The binder covered a surface of an ester cyclase from an unclassified Haladaptatus made up of the N-terminal loop, the helical stretch that follows it and a nearby strand. The binder was a nanobody, numbered here sequentially along its chain. All structures and binding effects described below came from prediction, and none from measurement.

Target sequence: MAVPASENERILTRIATEVWSEGKMDVLKEVMADDVGGQLPGVGDLHTREDYERAVEAYRTAFPDFTVDFQELIPADDVVTMRYTVRGTHDGEMMGIAPTGNKAEMQGSTILRFKDGKVVEEWNYGDMSGLLQQLGAM

Starting nanobody: QVQLAESGGGLVQPGGSLRLSCSASGGSNPILVAGWYRQAPGKQRELVASIRILTRRGTNYADSVKGRFTISRDNVEKRVYLEMNNLKPEDTAVYYCNAEDYEGDYWGQGTQVTVSS

Structure prediction before any mutation:
């Protein structure tokens, strides 16, 4: 018998692909709780799905070609852990830094918790110092 | 849409070895699980081996091939391999590559493996 991908892994990869890389924000209404909690790199605390949406918009404005490279996915009960690399070209303002045209990447890891097929928490820790150095700010 | 292509099938004597390769192209979604199934004439398609692409542990084998077959992956080349050793006439079948992403399952066209004197 094949070991199928878990539903939570499918949701995570859908968010990374359709929301982050393609900008399809309506997906979040299907798969993310209204009061999602946690934190994202460079954004800080999340209290609502709207906070998450603003973070996506900020990153996609700075990096219109934003992509997620999945390094590892580890499902466990109601949690999925991901190790990742995100990439993009710095073509918009990022944390007060005017676009540089540099290609940039940030490695990180995140833990998502799910309830009833929806993300209820995400605790995401990326190498923001490394990213800022690539943009000439550190 | 993911497109899967198998290669490496052929005719081999009992006790011989073959290496199957499966390549993926055309899709942008991450592949979560890949595997090899086989179907002999008059029989149902059965799992041979599967591998989770994005984890360090996640291989699974049919009992009939454990110890003889090894599934592996090359994420850079986007390929999945099946090393088949100590082949037996009972391994004769069409071998199909399978992959899953978050949208569904995909299948290759199949490659024939024939184990005969």
């Amino acid at each position: 018998m094949a070991v199928p991908a878990s539903e939570n892994e499918r949701i995570l990869t859908r968010i990374a692909t359709e929301v982050w890389s393609e900008g399809k924000m309506d997906v979040l209404k299907e798969v993310m709780a209204d009061d999602v909690g946690g934190q994202l790199p460079g954004v800080g605390d999340l209290h609502t799905r709207e906070d998450y949406e603003r973070a996506v918009e900020a990153y996609r404005t700075a990096f219109p070609d934003f992509t997620v490279d999945f390094q590892e996915l580890i499902p466990a009960d109601d949690v999925v852990t991901m190790r990742y690399t995100v990439r993009g070209t710095h073509d918009g303002e990022m944390m007060g830094i005017a676009p540089t045209g540099n290609k940039a990447e940030m490695q990180g890891s995140t833990i998502l918790r799910f309830k009833d097929g929806k993300v209820v928490e995400e605790w995401n820790y990326g190498d923001m110092s490394g990213l800022l150095q690539q943009l000439g700010a550190m | 849409q993911v497109q899967l292509a198998e290669s490496g099938g052929g005719l081999v004597q009992p006790g011989g070895s073959l290496r199957l390769s499966c390549s993926a192209s055309g899709g942008s979604n991450p592949i979560l699980v890949a595997g090899w199934y086989r179907q002999a004439p008059g029989k149902q398609r059965e799992l041979v081996a599967s591998i989770r692409i994005l984890t360090r542990r996640g291989t699974n084998y049919a009992d009939s091939v454990k110890g003889r077959f090894t599934i592996s992956r090359d994420n850079v080349e986007k390929r999945v391999y099946l090393e088949m050793n100590n082949l037996k006439p009972e391994d004769t079948a069409v071998y199909y590559c399978n992959a899953e992403d978050y949208e569904g399952d995909y299948w290759g066209q199949g490659t024939q493996v024939t184990v005969s004197s």

Each trial altered the parent sequence, meaning the best design up to that point, and was judged against it.

The first trial made the swap L32V in CDR1, where leucine had rested on the target's Ala5 and Arg10. Introduced into the parent sequence, it produced a large loss in predicted binding. No reliable bound structure emerged. Valine is shorter and branches nearer the backbone, so it may have failed to fill the space between loop and helix.

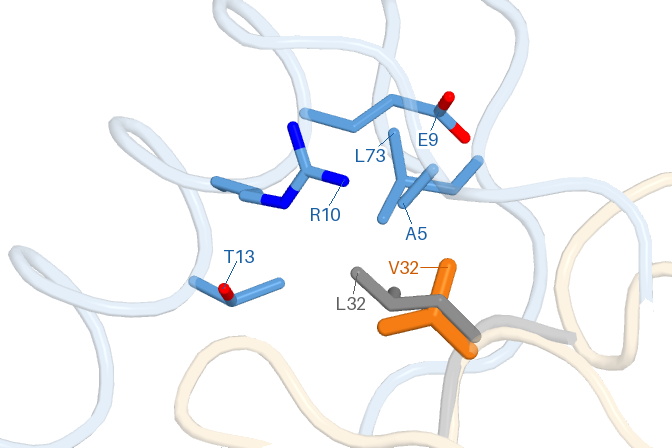
L32V near the target's Ala5 and Arg10, with the old side chain gray, the new one orange and target residues blue. Here and below, any dashes link polar atoms that lie close in one sampled model; the text counts only contacts that most of the models share.

The next trial paired P30E in CDR1 with Y102F in CDR3. Pro30 had touched the target's Thr13 and Phe70, while Tyr102 had lain along Arg10, Arg14, Thr17 and Glu18, hydrogen bonding to the last. Carrying both swaps, the binder was impaired in modelled binding. Glu30 kept only Phe70, and Phe102 kept the packing but lacked the hydroxyl for the hydrogen bond. Either loss could have been responsible.

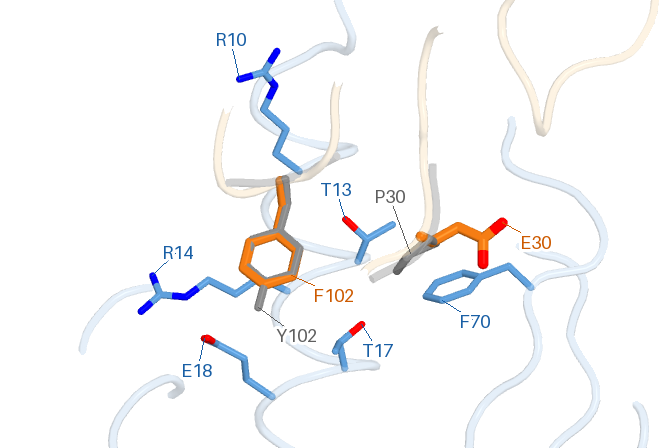
P30E and Y102F with the target's Arg10, Thr13, Arg14, Thr17, Glu18 and Phe70.

L32Y was combined with G104T, at a CDR3 glycine that had only grazed the target's Arg10, the residue Leu32 contacted along with Ala5. With these swaps, the binder was expected to bind far less tightly. It could not be placed dependably. Tyrosine may have been too bulky, or threonine may have constrained CDR3.

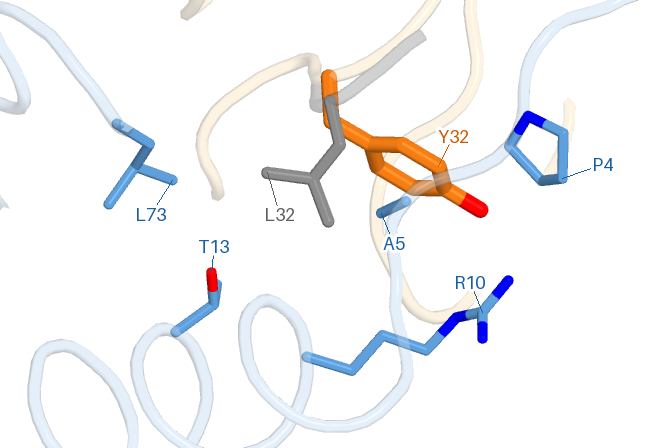
L32Y among the target's Pro4, Ala5, Arg10 and Thr13.

L32F replaced the same leucine alongside L54M in CDR2. Leu54 had packed against the target's Phe70, Glu72 and Leu73, with a backbone-to-backbone hydrogen bond to Leu73. This variant was predicted to bind much worse. Without a trustworthy structure, the cause stayed open, though the result fitted a need for leucine's shape at position 32.

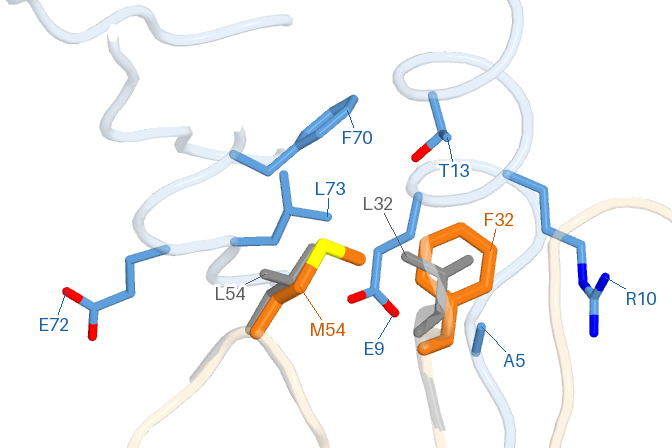
L32F and L54M with the target's Ala5, Arg10, Phe70, Glu72 and Leu73.

P30I and Y102D replaced the proline on the target's Thr13 and Phe70 and the tyrosine along its helix. For this binder, the pair severely hindered predicted binding. No convincing complex formed in the model. Aspartate might have been repelled by the target's Glu18, and losing proline might have loosened CDR1.

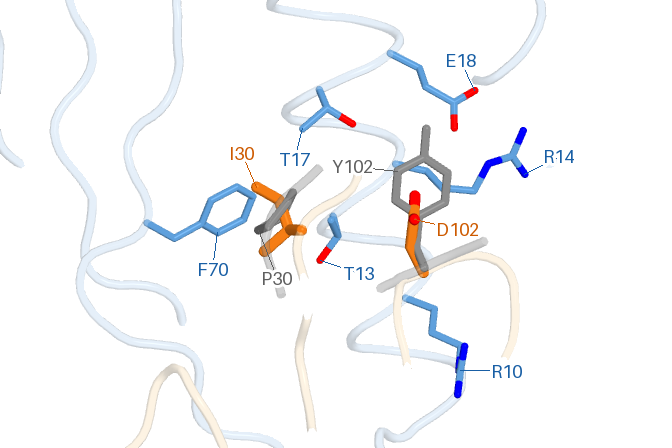
P30I and Y102D with the target's Thr13, Arg14, Glu18 and Phe70.

S28H changed a CDR1 serine that had brushed the target's Glu22, and R56N a CDR2 arginine close to the like-charged Arg83. As I read the prediction, this was a non-event for binding. His28 held no lasting contact and Asn56 merely skimmed Glu72, suggesting that both positions were peripheral. The parent sequence stayed.

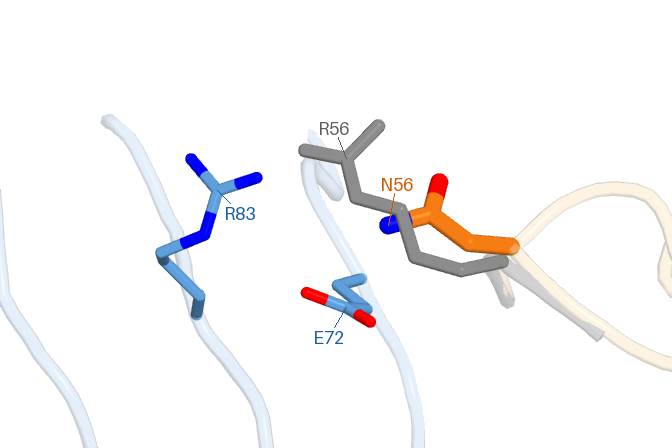
R56N near the target's Glu72 and Arg83.

L32I came with V33F in CDR1. Leu32 had covered the target's Ala5 and Arg10, and Val33 its Pro4 and Ala5. Introduced together, the swaps produced a steep loss in computed binding. The binding mode was unresolved. Phenylalanine may have crowded the target's loop, or isoleucine may have branched too early, as valine would.

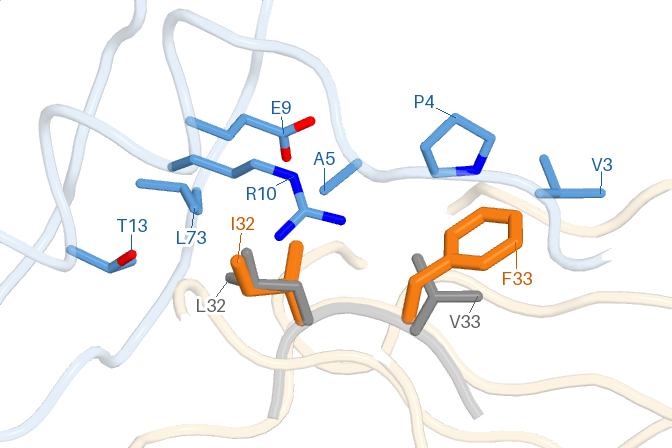
L32I and V33F with the target's Pro4, Ala5 and Arg10.

S28T was paired with T55R in CDR2. Ser28 had had only slight contact with the target's Glu22, and Thr55 with Glu72 and Leu73. Carrying these swaps, the binder was improved in predicted binding and became the parent sequence. Arg55 packed on the target's Ile74, Thr28 made no persistent contact, and the binder's Val33 lost Pro4. Arginine's reach seemed the likelier explanation, but neither swap was tested alone.

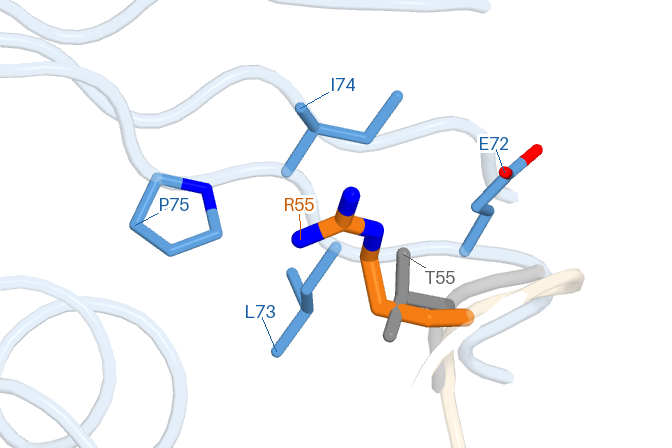
T55R beside the target's Glu72, Leu73, Ile74 and Pro75.

Y102A trimmed a tyrosine that now spanned the target's Arg10, Thr13, Arg14, Thr17 and Glu18, with hydrogen bonds to Arg10 and Glu18. With Y102A, the binder was expected to bind more tightly, and the swap was carried forward. Alanine touched only Arg10 and Arg14, but the binder's Asn29 gained packing on Thr17 and a hydrogen bond to Glu18. Removing the ring apparently let CDR1 settle onto the helix, so a residue with many contacts had not been the best occupant.

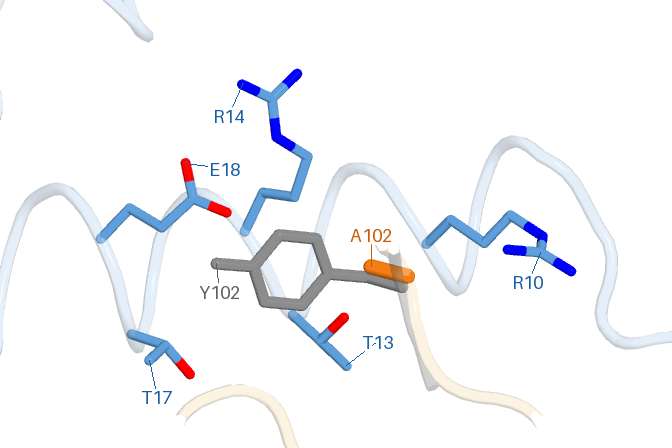
Y102A against the target's Arg10, Thr13, Arg14, Thr17 and Glu18.

L54R and R55P replaced the leucine on the target's Phe70, Glu72 and Leu73 and the arginine on Ile74. The variant was predicted to bind far worse. No credible placement was found. Charge may have suited the largely nonpolar patch poorly, or proline may have distorted the backbone beside the hydrogen bond to Leu73.

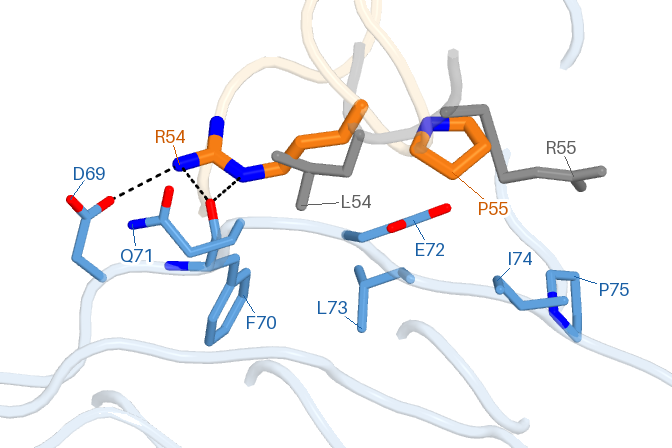
L54R and R55P along the target's strand from Phe70 to Pro75.

N29K and A102Q altered the asparagine on the target's Thr17 and Glu18 and the alanine on Arg10 and Arg14. For this binder, they hindered modelled binding. Lys29 traded the Glu18 hydrogen bond for a salt bridge with Glu22, and Gln102 hydrogen bonded to Thr13, Thr17 and Glu18. In CDR2, however, Arg52 lost a hydrogen bond to the target's Val3 backbone and Arg55 left Ile74. The longer side chains may have shifted the whole binder.

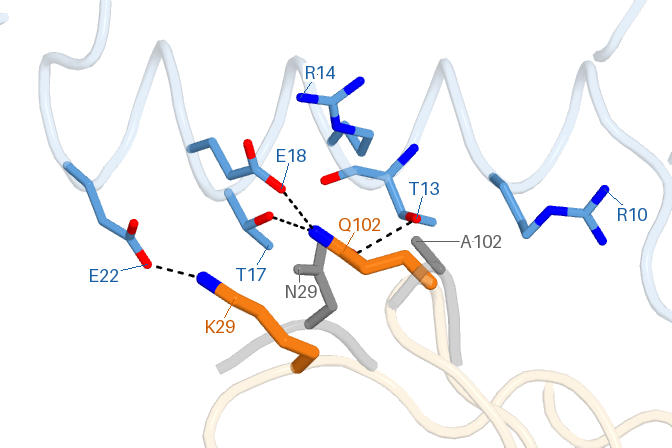
N29K and A102Q with the target's Thr13, Arg14, Thr17, Glu18 and Glu22.

L54Y and A102S changed the leucine on the target's Phe70, Glu72 and Leu73 and the alanine on Arg10 and Arg14. To my eye, the prediction showed a loss for binding. Tyr54 preserved leucine's contacts, and the binder's Leu32 gained Thr13. Ser102 hydrogen bonded to Arg10 through the backbone but lost Arg14, making serine a plausible, unproven culprit.

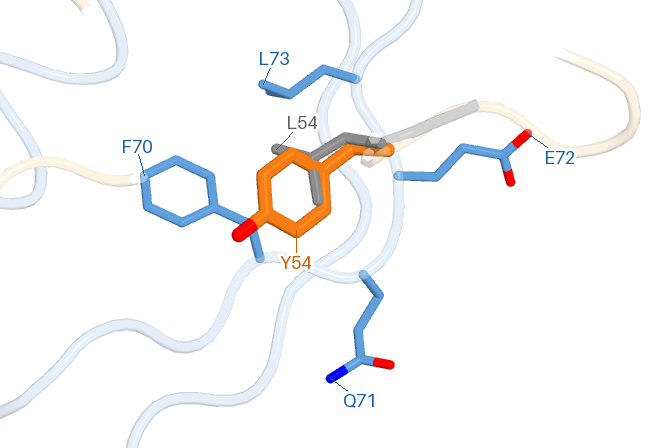
L54Y beside the target's Phe70, Gln71, Glu72 and Leu73.

L54Y, at the same strand contact, was then paired with R52H. Arg52 had hydrogen bonded to the backbone of the target's Val3 and Pro4 and formed a salt bridge with Glu9. Introduced into the parent sequence, the pair produced a gain in predicted binding and was kept. His52 retained only the Val3 bond, while Arg55 left Ile74 to take over Glu9 and pack on Pro75. Tyr54 held the strand, and Leu32 again reached Thr13. The shorter histidine may have freed Glu9 for Arg55, though R52H was never tested alone.

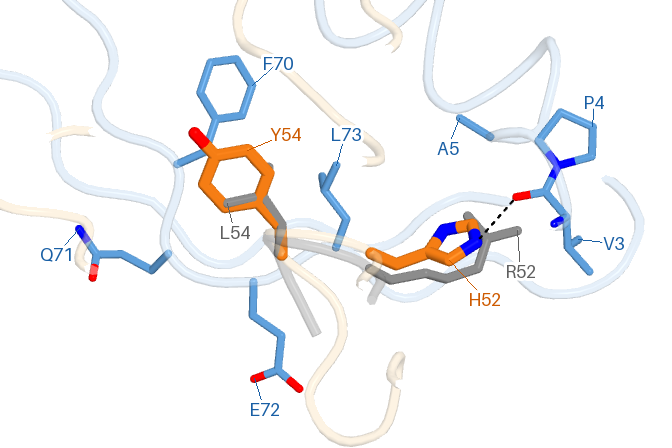
R52H and L54Y with the target's Val3, Pro4, Phe70, Glu72 and Leu73.

E100M replaced a CDR3 glutamate that had packed on the target's Pro4 and Arg10, hydrogen bonded to the Ala5 backbone and formed a salt bridge with Arg10. Carrying it, the binder was impaired in computed binding. Methionine kept only Pro4, which the binder's Val33 also regained. That packing probably could not replace the carboxylate's two polar interactions.

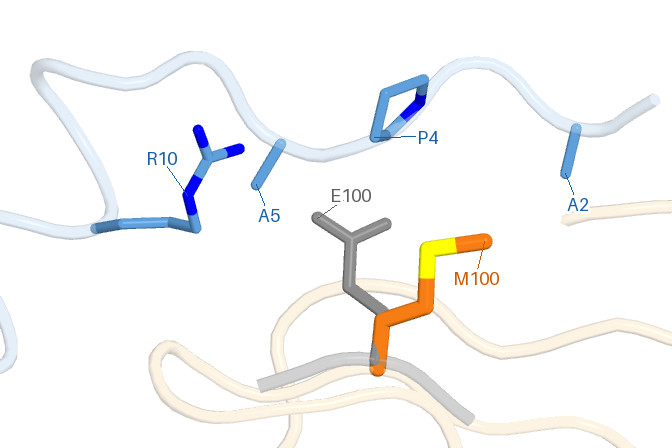
E100M near the target's Ala2, Pro4, Ala5 and Arg10.

P30L replaced the proline on the target's Thr13 and Phe70. With it, the binder was expected to bind less tightly. Leu30 kept only Phe70. The binder's Asn29 and Ala102 moved onto Thr13, but Leu32 lost that contact and Ala102 lost Arg14. Proline's compact, rigid ring probably helped position CDR1, consistent with the earlier variants at this site.

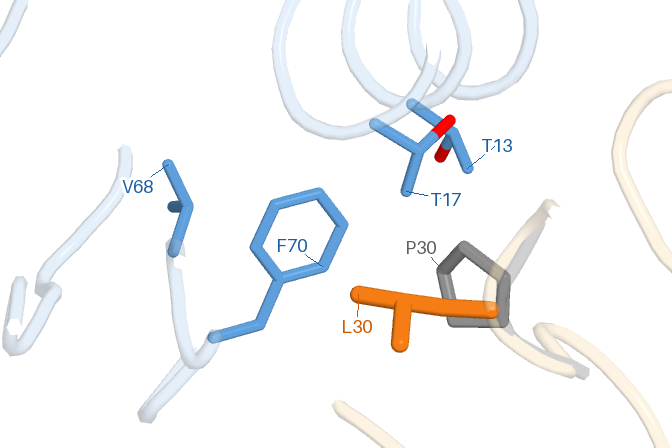
P30L with the target's Thr13, Thr17, Val68 and Phe70.

The best design carried S28T, R52H, L54Y, T55R and Y102A. It was predicted to bind far better than the start, with a confidently modelled interface.

Final nanobody: QVQLAESGGGLVQPGGSLRLSCSASGGTNPILVAGWYRQAPGKQRELVASIHIYRRRGTNYADSVKGRFTISRDNVEKRVYLEMNNLKPEDTAVYYCNAEDAEGDYWGQGTQVTVSS

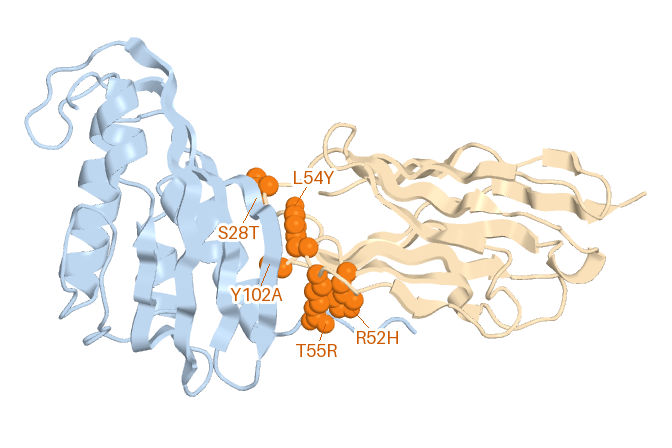
The final complex, with the target pale blue, the binder pale orange and side chains that differ from the start as orange spheres.

Against this target, the predictions favored a binder with leucine at position 32 over the target's Ala5, Arg10 and Thr13, proline at 30 between Thr13 and Phe70, and glutamate at 100 to engage Arg10 and the Ala5 backbone. Along the helix, they favored a small alanine at 102, leaving room for Asn29 to reach the target's Glu18. At the strand, they favored leucine or tyrosine at 54 with its backbone bond to Leu73 intact, the best combination being Tyr54 with His52 and an Arg55 that paired with the target's Glu9. Positions 28 and 56 appeared more forgiving. The predictions argued against replacing Leu32 or Pro30, or removing the charge at 100. With less certainty, since these swaps came in pairs, they also disfavored bulk at 33, arginine at 54, proline at 55 and polar substitutes for Ala102.